Researcher: The binder covers a surface of helix, strand and loop on a bacterial PIN domain-containing protein.

The target is: MNYLLDTHAFIWLNGSPSRLSPRVTALCSDPAHTLWLSLVSVWEMQIKLRLGKLRLPAPLPTIISSQQTTNRIQLLSIELPHILMLDLLPDHHKDPFDRLLITQAQRESFILITNDPLIARYSVAVLW

The starting minibinder is: MSEEQKEVLREKLELAKRDPKMLEVYEDYKRLVEAGIVDEKMLENAKLVAKLKEEELKEKEAKQ

In silico complex, binder last:
Amino acid sequence: MNYLLDTHAFIWLNGSPSRLSPRVTALCSDPAHTLWLSLVSVWEMQIKLRLGKLRLPAPLPTIISSQQTTNRIQLLSIELPHILMLDLLPDHHKDPFDRLLITQAQRESFILITNDPLIARYSVAVLW
Amino acid sequence: MSEEQKEVLREKLELAKRDPKMLEVYEDYKRLVEAGIVDEKMLENAKLVAKLKEEELKEKEAKQ
Repeated sequence: MNYLLDTHAFIWLNGSPSRLSPRVTALCSDPAHTLWLSLVSVWEMQIKLRLGKLRLPAPLPTIISSQQTTNRIQLLSIELPHILMLDLLPDHHKDPFDRLLITQAQRESFILITNDPLIARYSVAVLW
Repeated sequence: MSEEQKEVLREKLELAKRDPKMLEVYEDYKRLVEAGIVDEKMLENAKLVAKLKEEELKEKEAKQ
């Protein structure tokens, strides 16, 4: 199974893993599954770091490289269909980063790891 | 619309009878189908959405 972490799930996986649900914790440790981090989330973290709205225990490039080793996280690129599908996405969720994660998960058939109840209102597989 | 796409639409409507929040999920999937962009991979995603909701409802019923 392919799982796409939302931005907060990734931040918790890296620095506060006890905040993850038992189900998310179990799937992250199972080598039969593939964990993905979108470049959308990397971009969001870069913005929040620059604005002082996010603090991380190490530089972002170091965190990403470490997670690629520790949790075998794969990076998901942004593709044109992900962006164009935004026109079809209902306005339940207004956060542009989360909206793009939803269209990526729909297009790529990934299960989105999130506890955001607004995301569950879309035709997208969610888990927490 | 293919027969598989129709079957998934019916399945989501049946789930909406048990959880009204599934009505918005149904309408979102229907919009994607009507736009003509649902390929085989996206159909797999729609089937997975229904499967996970069914499992969620069964778990809630088991804990009552």

How do they meet?

Modeller: The binder's second helix lies against target Leu88, Pro90 and Arg121 to Ser123, while its third crosses Arg107 to Ile111 and Ala125. All structures and binding changes here are computed, not measured. Each mutant is compared with the reference, the best design so far.

Researcher: Is binder Asp28 to Glu predicted to be favourable or unfavourable for binding?

Modeller: Favourable, so it enters the reference. Both side chains pack against target Pro90, Tyr122 and Ser123, and hydrogen-bond to Gln106 and the Ser123 backbone. The longer one may reach these partners more comfortably.

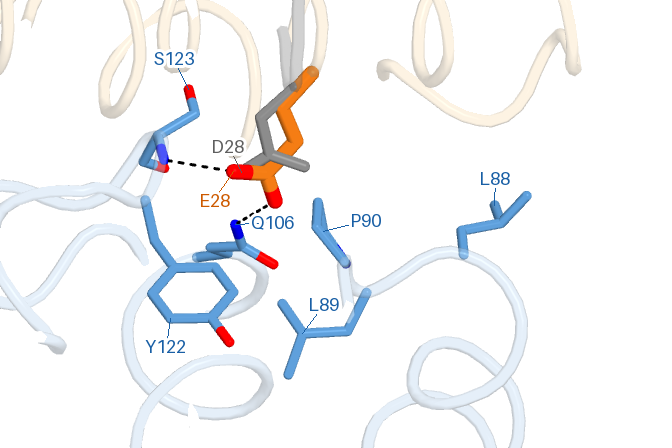
Asp28 to Glu near target Pro90, Gln106 and Ser123, with the old side chain gray, the new orange and target residues blue. Only one of the repeated predictions is pictured each time, with dashes for its possible hydrogen bonds; the text counts only contacts that most of the models share.

Researcher: Up, down or flat: predicted binding after Glu24 to Tyr with Glu28 to Asp?

Modeller: Sharply down, with no reliable placement. Tyrosine cannot keep Glu24's salt bridge to target Arg121, and the second mutation undoes the previous gain. Their shares cannot be separated.

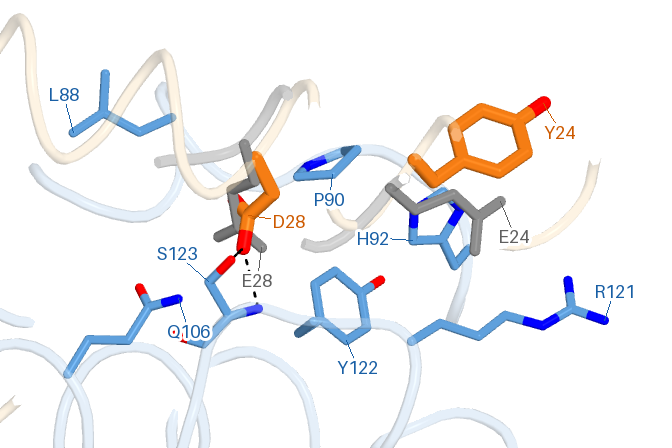
Glu24 to Tyr and Glu28 to Asp near target Gln106 and Arg121.

Researcher: Is modelled binding diminished by Tyr29 to Phe?

Modeller: Yes, greatly, and the pose becomes uncertain. Tyr29, on the second helix, only grazes target Ser123, so its contacts don't explain why removing a hydroxyl costs so much.

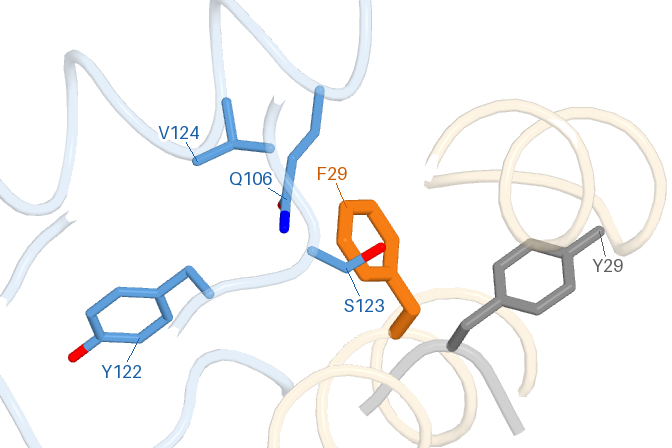
Tyr29 to Phe, overlaid on the reference pose near target Ser123.

Researcher: Briefly: Leu32 to Gln and binding?

Modeller: A predicted improvement, which is kept. Leucine packs against target Leu88, whereas glutamine just brushes Leu88 and Gln106. A polar group may suit the neighbouring Gln106 amide.

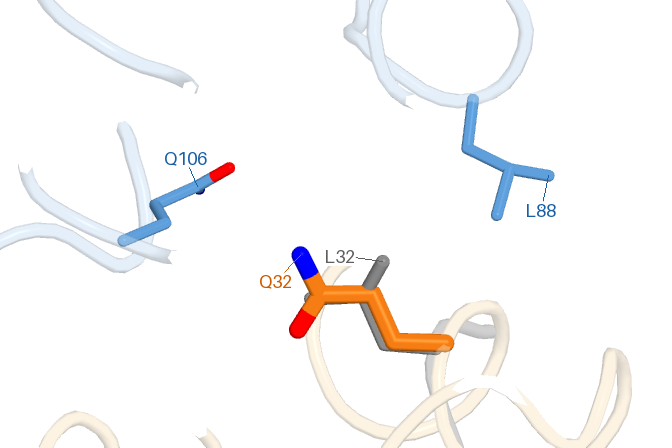
Leu32 to Gln beside target Leu88 and Gln106.

Researcher: Is Lys12 to Tyr favourable or unfavourable?

Modeller: Favourable in the prediction, and carried forward. Either residue only skims target Ser123 from the first helix. However, binder Val49 now packs against Ser123 and binder Glu59 forms a salt bridge with target Arg23, suggesting an indirect effect.

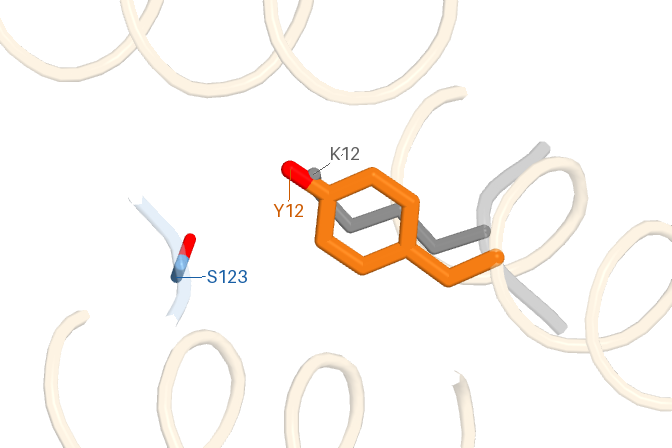
Lys12 to Tyr beside target Ser123.

Researcher: Does binding go up, down or stay flat after Glu28 to Met with Gln32 to Leu?

Modeller: Far down in the model, which finds no convincing pose. In the current reference, both original residues hydrogen-bond to target Gln106. Two hydrophobic replacements probably leave that amide without good partners.

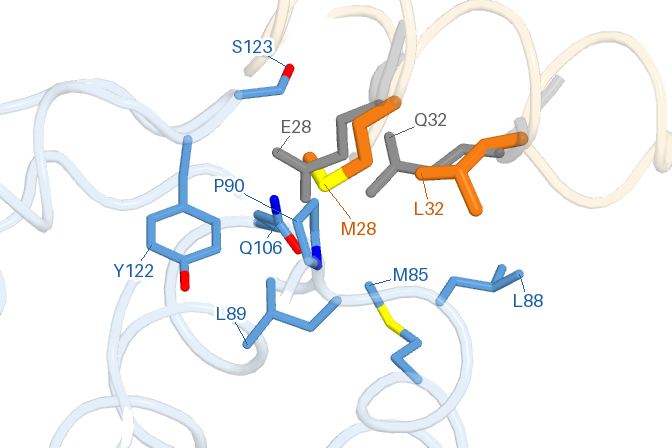
Glu28 to Met and Gln32 to Leu, overlaid on the reference pose near target Leu88 and Gln106.

Researcher: On the current reference, does Tyr29 to Phe diminish binding?

Modeller: No, predicted binding is about the same, and Tyr29 stays. Both rings graze target Ser123. Given the earlier result, the hydroxyl's importance seems to depend on the surrounding sequence.

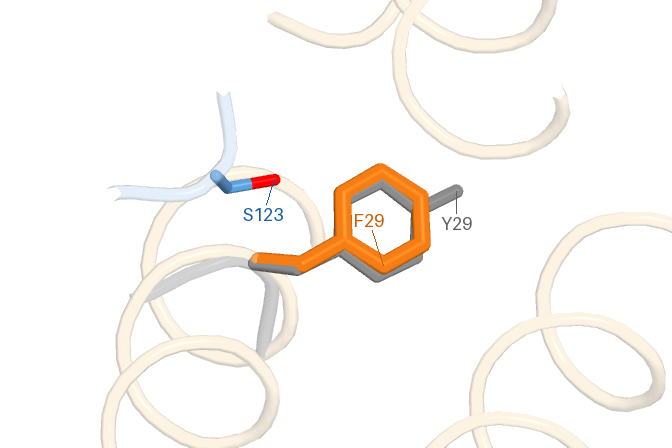
Tyr29 to Phe beside target Ser123.

Researcher: In short, what does Met42 to Gln do?

Modeller: It severely impairs predicted binding. Methionine, on the third helix, packs against target Met85 and Arg107, but glutamine makes no lasting contact. Binder Gln32, Ile37 and Lys41 also lose their links to target Gln106, Met85 and Glu108 respectively. This patch appears to need a nonpolar side chain.

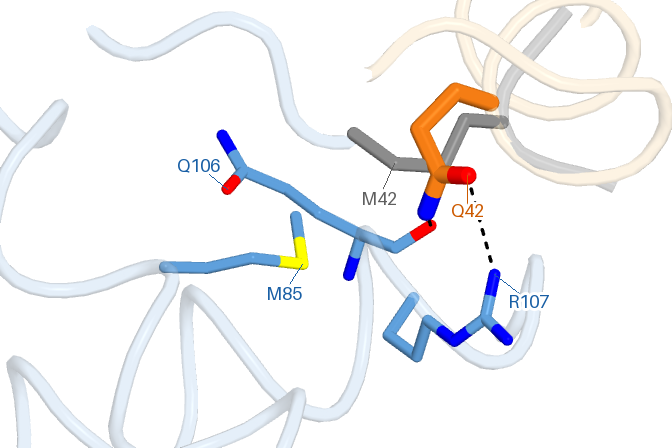
Met42 to Gln near target Met85 and Arg107.

Researcher: Would Leu48 to Phe be favourable or unfavourable?

Modeller: Strongly unfavourable, as computed, leaving no trustworthy pose. Leucine fits against target Met1, Ile111 and Ala125. Phenylalanine is also hydrophobic, but its rigid ring may be too bulky there.

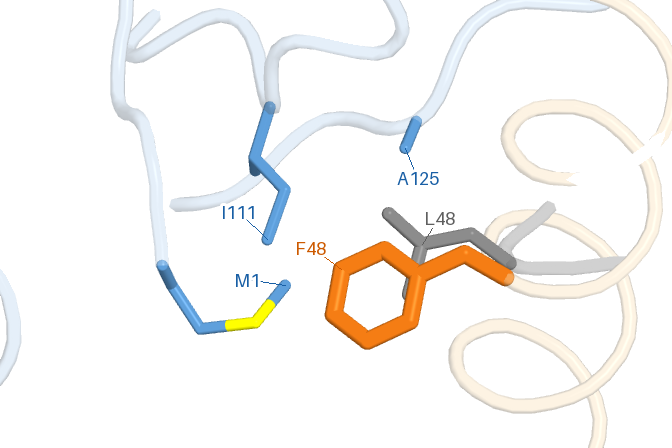
Leu48 to Phe, overlaid on the reference pose near target Met1, Ile111 and Ala125.

Researcher: Up, down or flat for Glu28 to Lys?

Modeller: Predicted binding goes a long way down. Lysine still packs against target Pro90 and Tyr122, but trades the hydrogen bonds to Gln106 and the Ser123 backbone for one to the Arg121 backbone. Binder Asn45 also switches backbone partners. Lysine's amine cannot accept hydrogen bonds as a carboxylate does, which likely matters here.

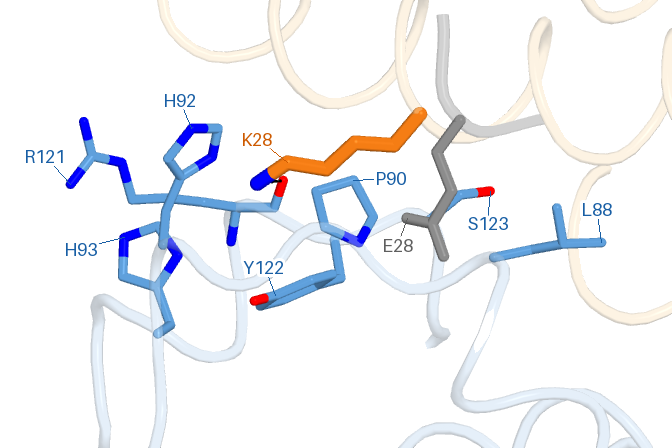
Glu28 to Lys near target Pro90, Arg121 and Tyr122.

Researcher: Is binding diminished in the Glu59 to Arg mutant?

Modeller: Yes, heavily in the prediction, and the binder has no dependable position. Glu59, late in the third helix, pairs with target Arg23. Reversing its charge presumably turns attraction into repulsion.

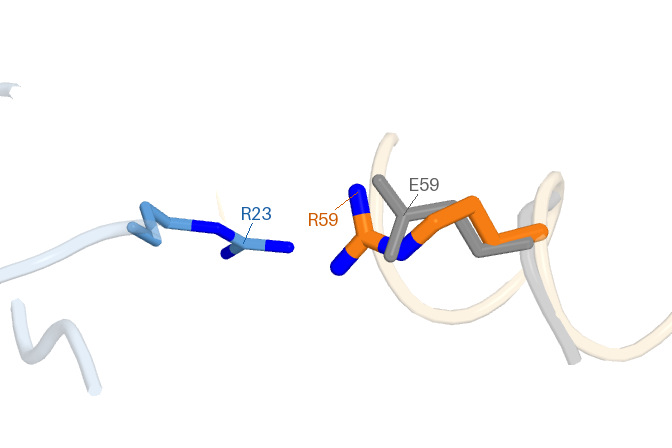
Glu59 to Arg, overlaid on the reference pose near target Arg23.

Researcher: Briefly: Glu28 to Gln with Val49 to Glu?

Modeller: They badly impair modelled binding and leave the pose unresolved. One removes the charge facing target Gln106, and the other puts a charge where valine packs against Ser123, Val124 and Ala125. Either could be responsible.

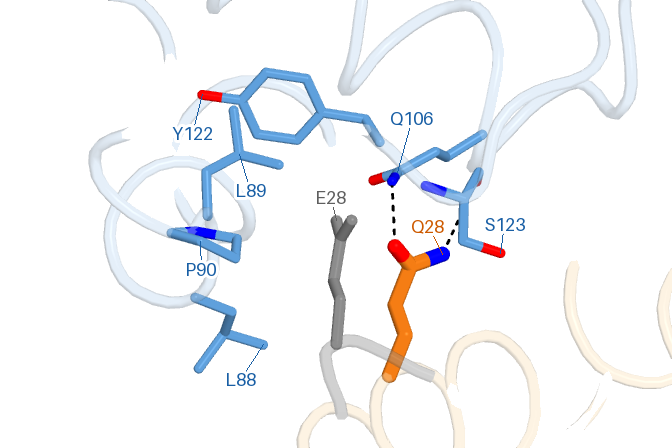
Glu28 to Gln near target Gln106, Tyr122 and Ser123.

Researcher: Favourable or unfavourable: Tyr12 to Ile?

Modeller: Predicted to be very unfavourable, with no settled pose. Tyrosine's light touch on target Ser123 hardly explains this. It may help hold the binder's helices in place.

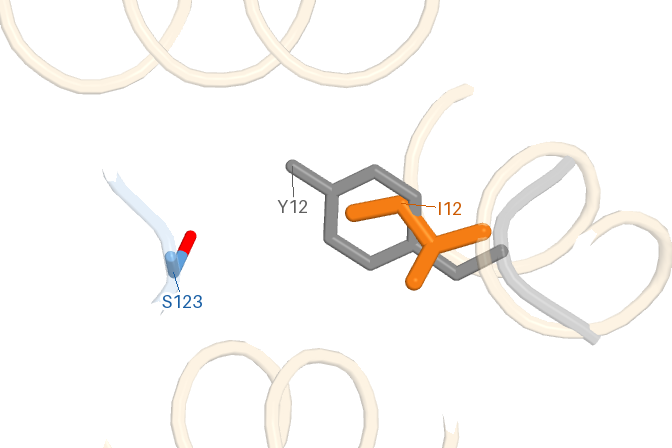
Tyr12 to Ile, overlaid on the reference pose near target Ser123.

Researcher: Is binding up, down or flat after Arg31 to Glu with Val49 to Leu?

Modeller: Steeply down, by prediction. Arg31 brushes target Leu88 and Pro90, while glutamate keeps no contact. Residue 49 leaves Ser123 to Ala125 for Pro117 and Ala120, and binder Asp39 loses its salt bridge to target Arg107. The binder seems to shift, though neither mutation can be singled out.

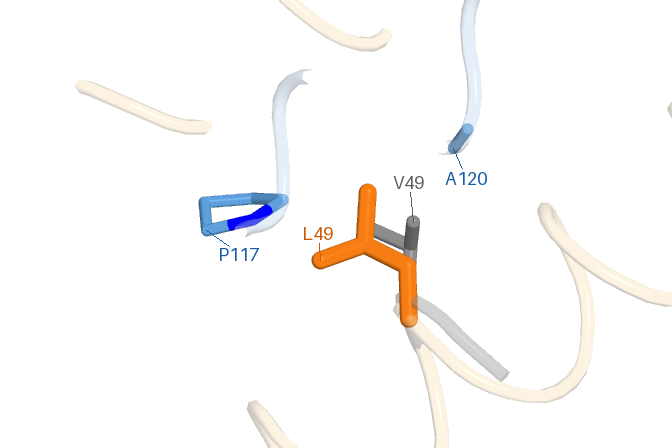
Val49 to Leu near target Pro117 and Ala120, with the old binder overlaid on the new pose.

Researcher: Does Glu24 to Asp with Val49 to Thr diminish binding?

Modeller: No, predicted binding is enhanced, and both are kept. Aspartate retains the salt bridge to target Arg121 and the packing on His92, and now packs against Arg121 too. Threonine is shaped like valine but adds hydrogen bonds to the backbone of target Val124 and Ala125. Binder Tyr12 also gains a hydrogen bond to target Ser123. Either mutation, or both, may supply the benefit.

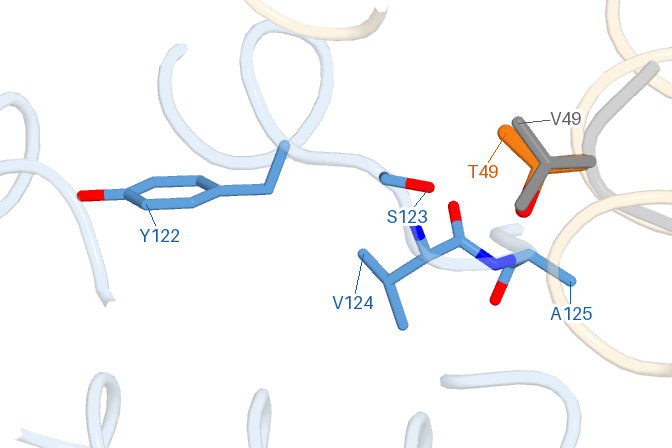
Val49 to Thr beside target Ser123, Val124 and Ala125.

Researcher: In brief, Tyr29 to Leu and binding?

Modeller: It impairs predicted binding. Leucine still grazes target Ser123, but binder Lys21 and Asp24 stop packing against target Arg121. An aromatic ring may support the second helix better.

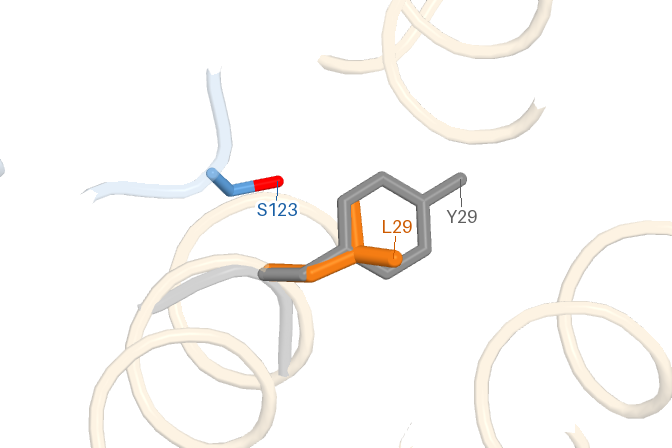
Tyr29 to Leu beside target Ser123.

Researcher: Is Thr49 to Leu with Leu52 to Ile favourable or unfavourable?

Modeller: Unfavourable in the model. Leu49 packs against target Ser123 to Ala125 but lacks threonine's backbone hydrogen bonds. Ile52 keeps target Leu127 while losing Ile111 and Ala125. Both losses could contribute.

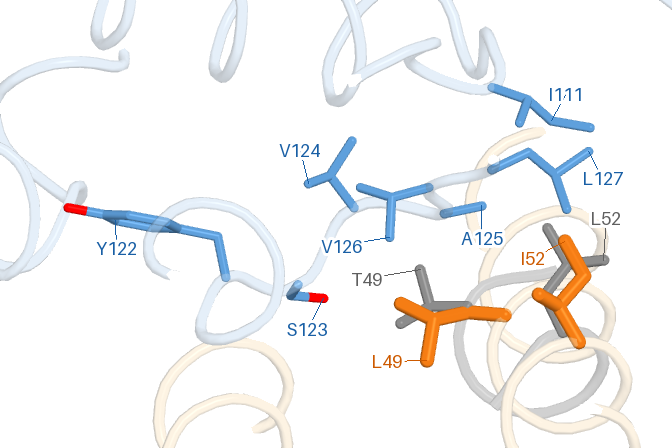
Thr49 to Leu and Leu52 to Ile near target Ile111, Val124, Ala125 and Leu127.

Researcher: Which design is best overall?

Modeller: The one combining Tyr12, Asp24, Glu28, Gln32 and Thr49. It has a confidently modelled interface and is predicted to bind far better than the start.

Its sequence is: MSEEQKEVLREYLELAKRDPKMLDVYEEYKRQVEAGIVDEKMLENAKLTAKLKEEELKEKEAKQ

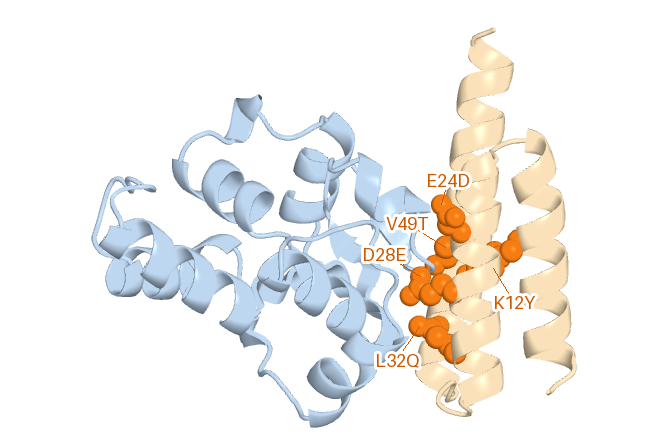
The final complex, with the target pale blue, the binder pale orange and side chains that differ from the start as orange spheres.

Researcher: What does this target want from a binder?

Modeller: The predictions favour polar partners for target Gln106, namely binder Glu28 and Gln32, and acidic residues at 24 and 59 facing target Arg121 and Arg23. Along the third helix, they favour Met42 against target Met85 and leucines at 48 and 52 against the hydrophobic patch around Met1, Ile111 and Leu127. Small, polar Thr49 suits the target's backbone, though it only appears alongside another mutation. Tyr12 and an aromatic residue at 29 are preferred despite little direct contact. The predictions argue against positive charge at 28 or 59, glutamine at 42, a bulky ring at 48 and, less certainly, larger side chains at 49.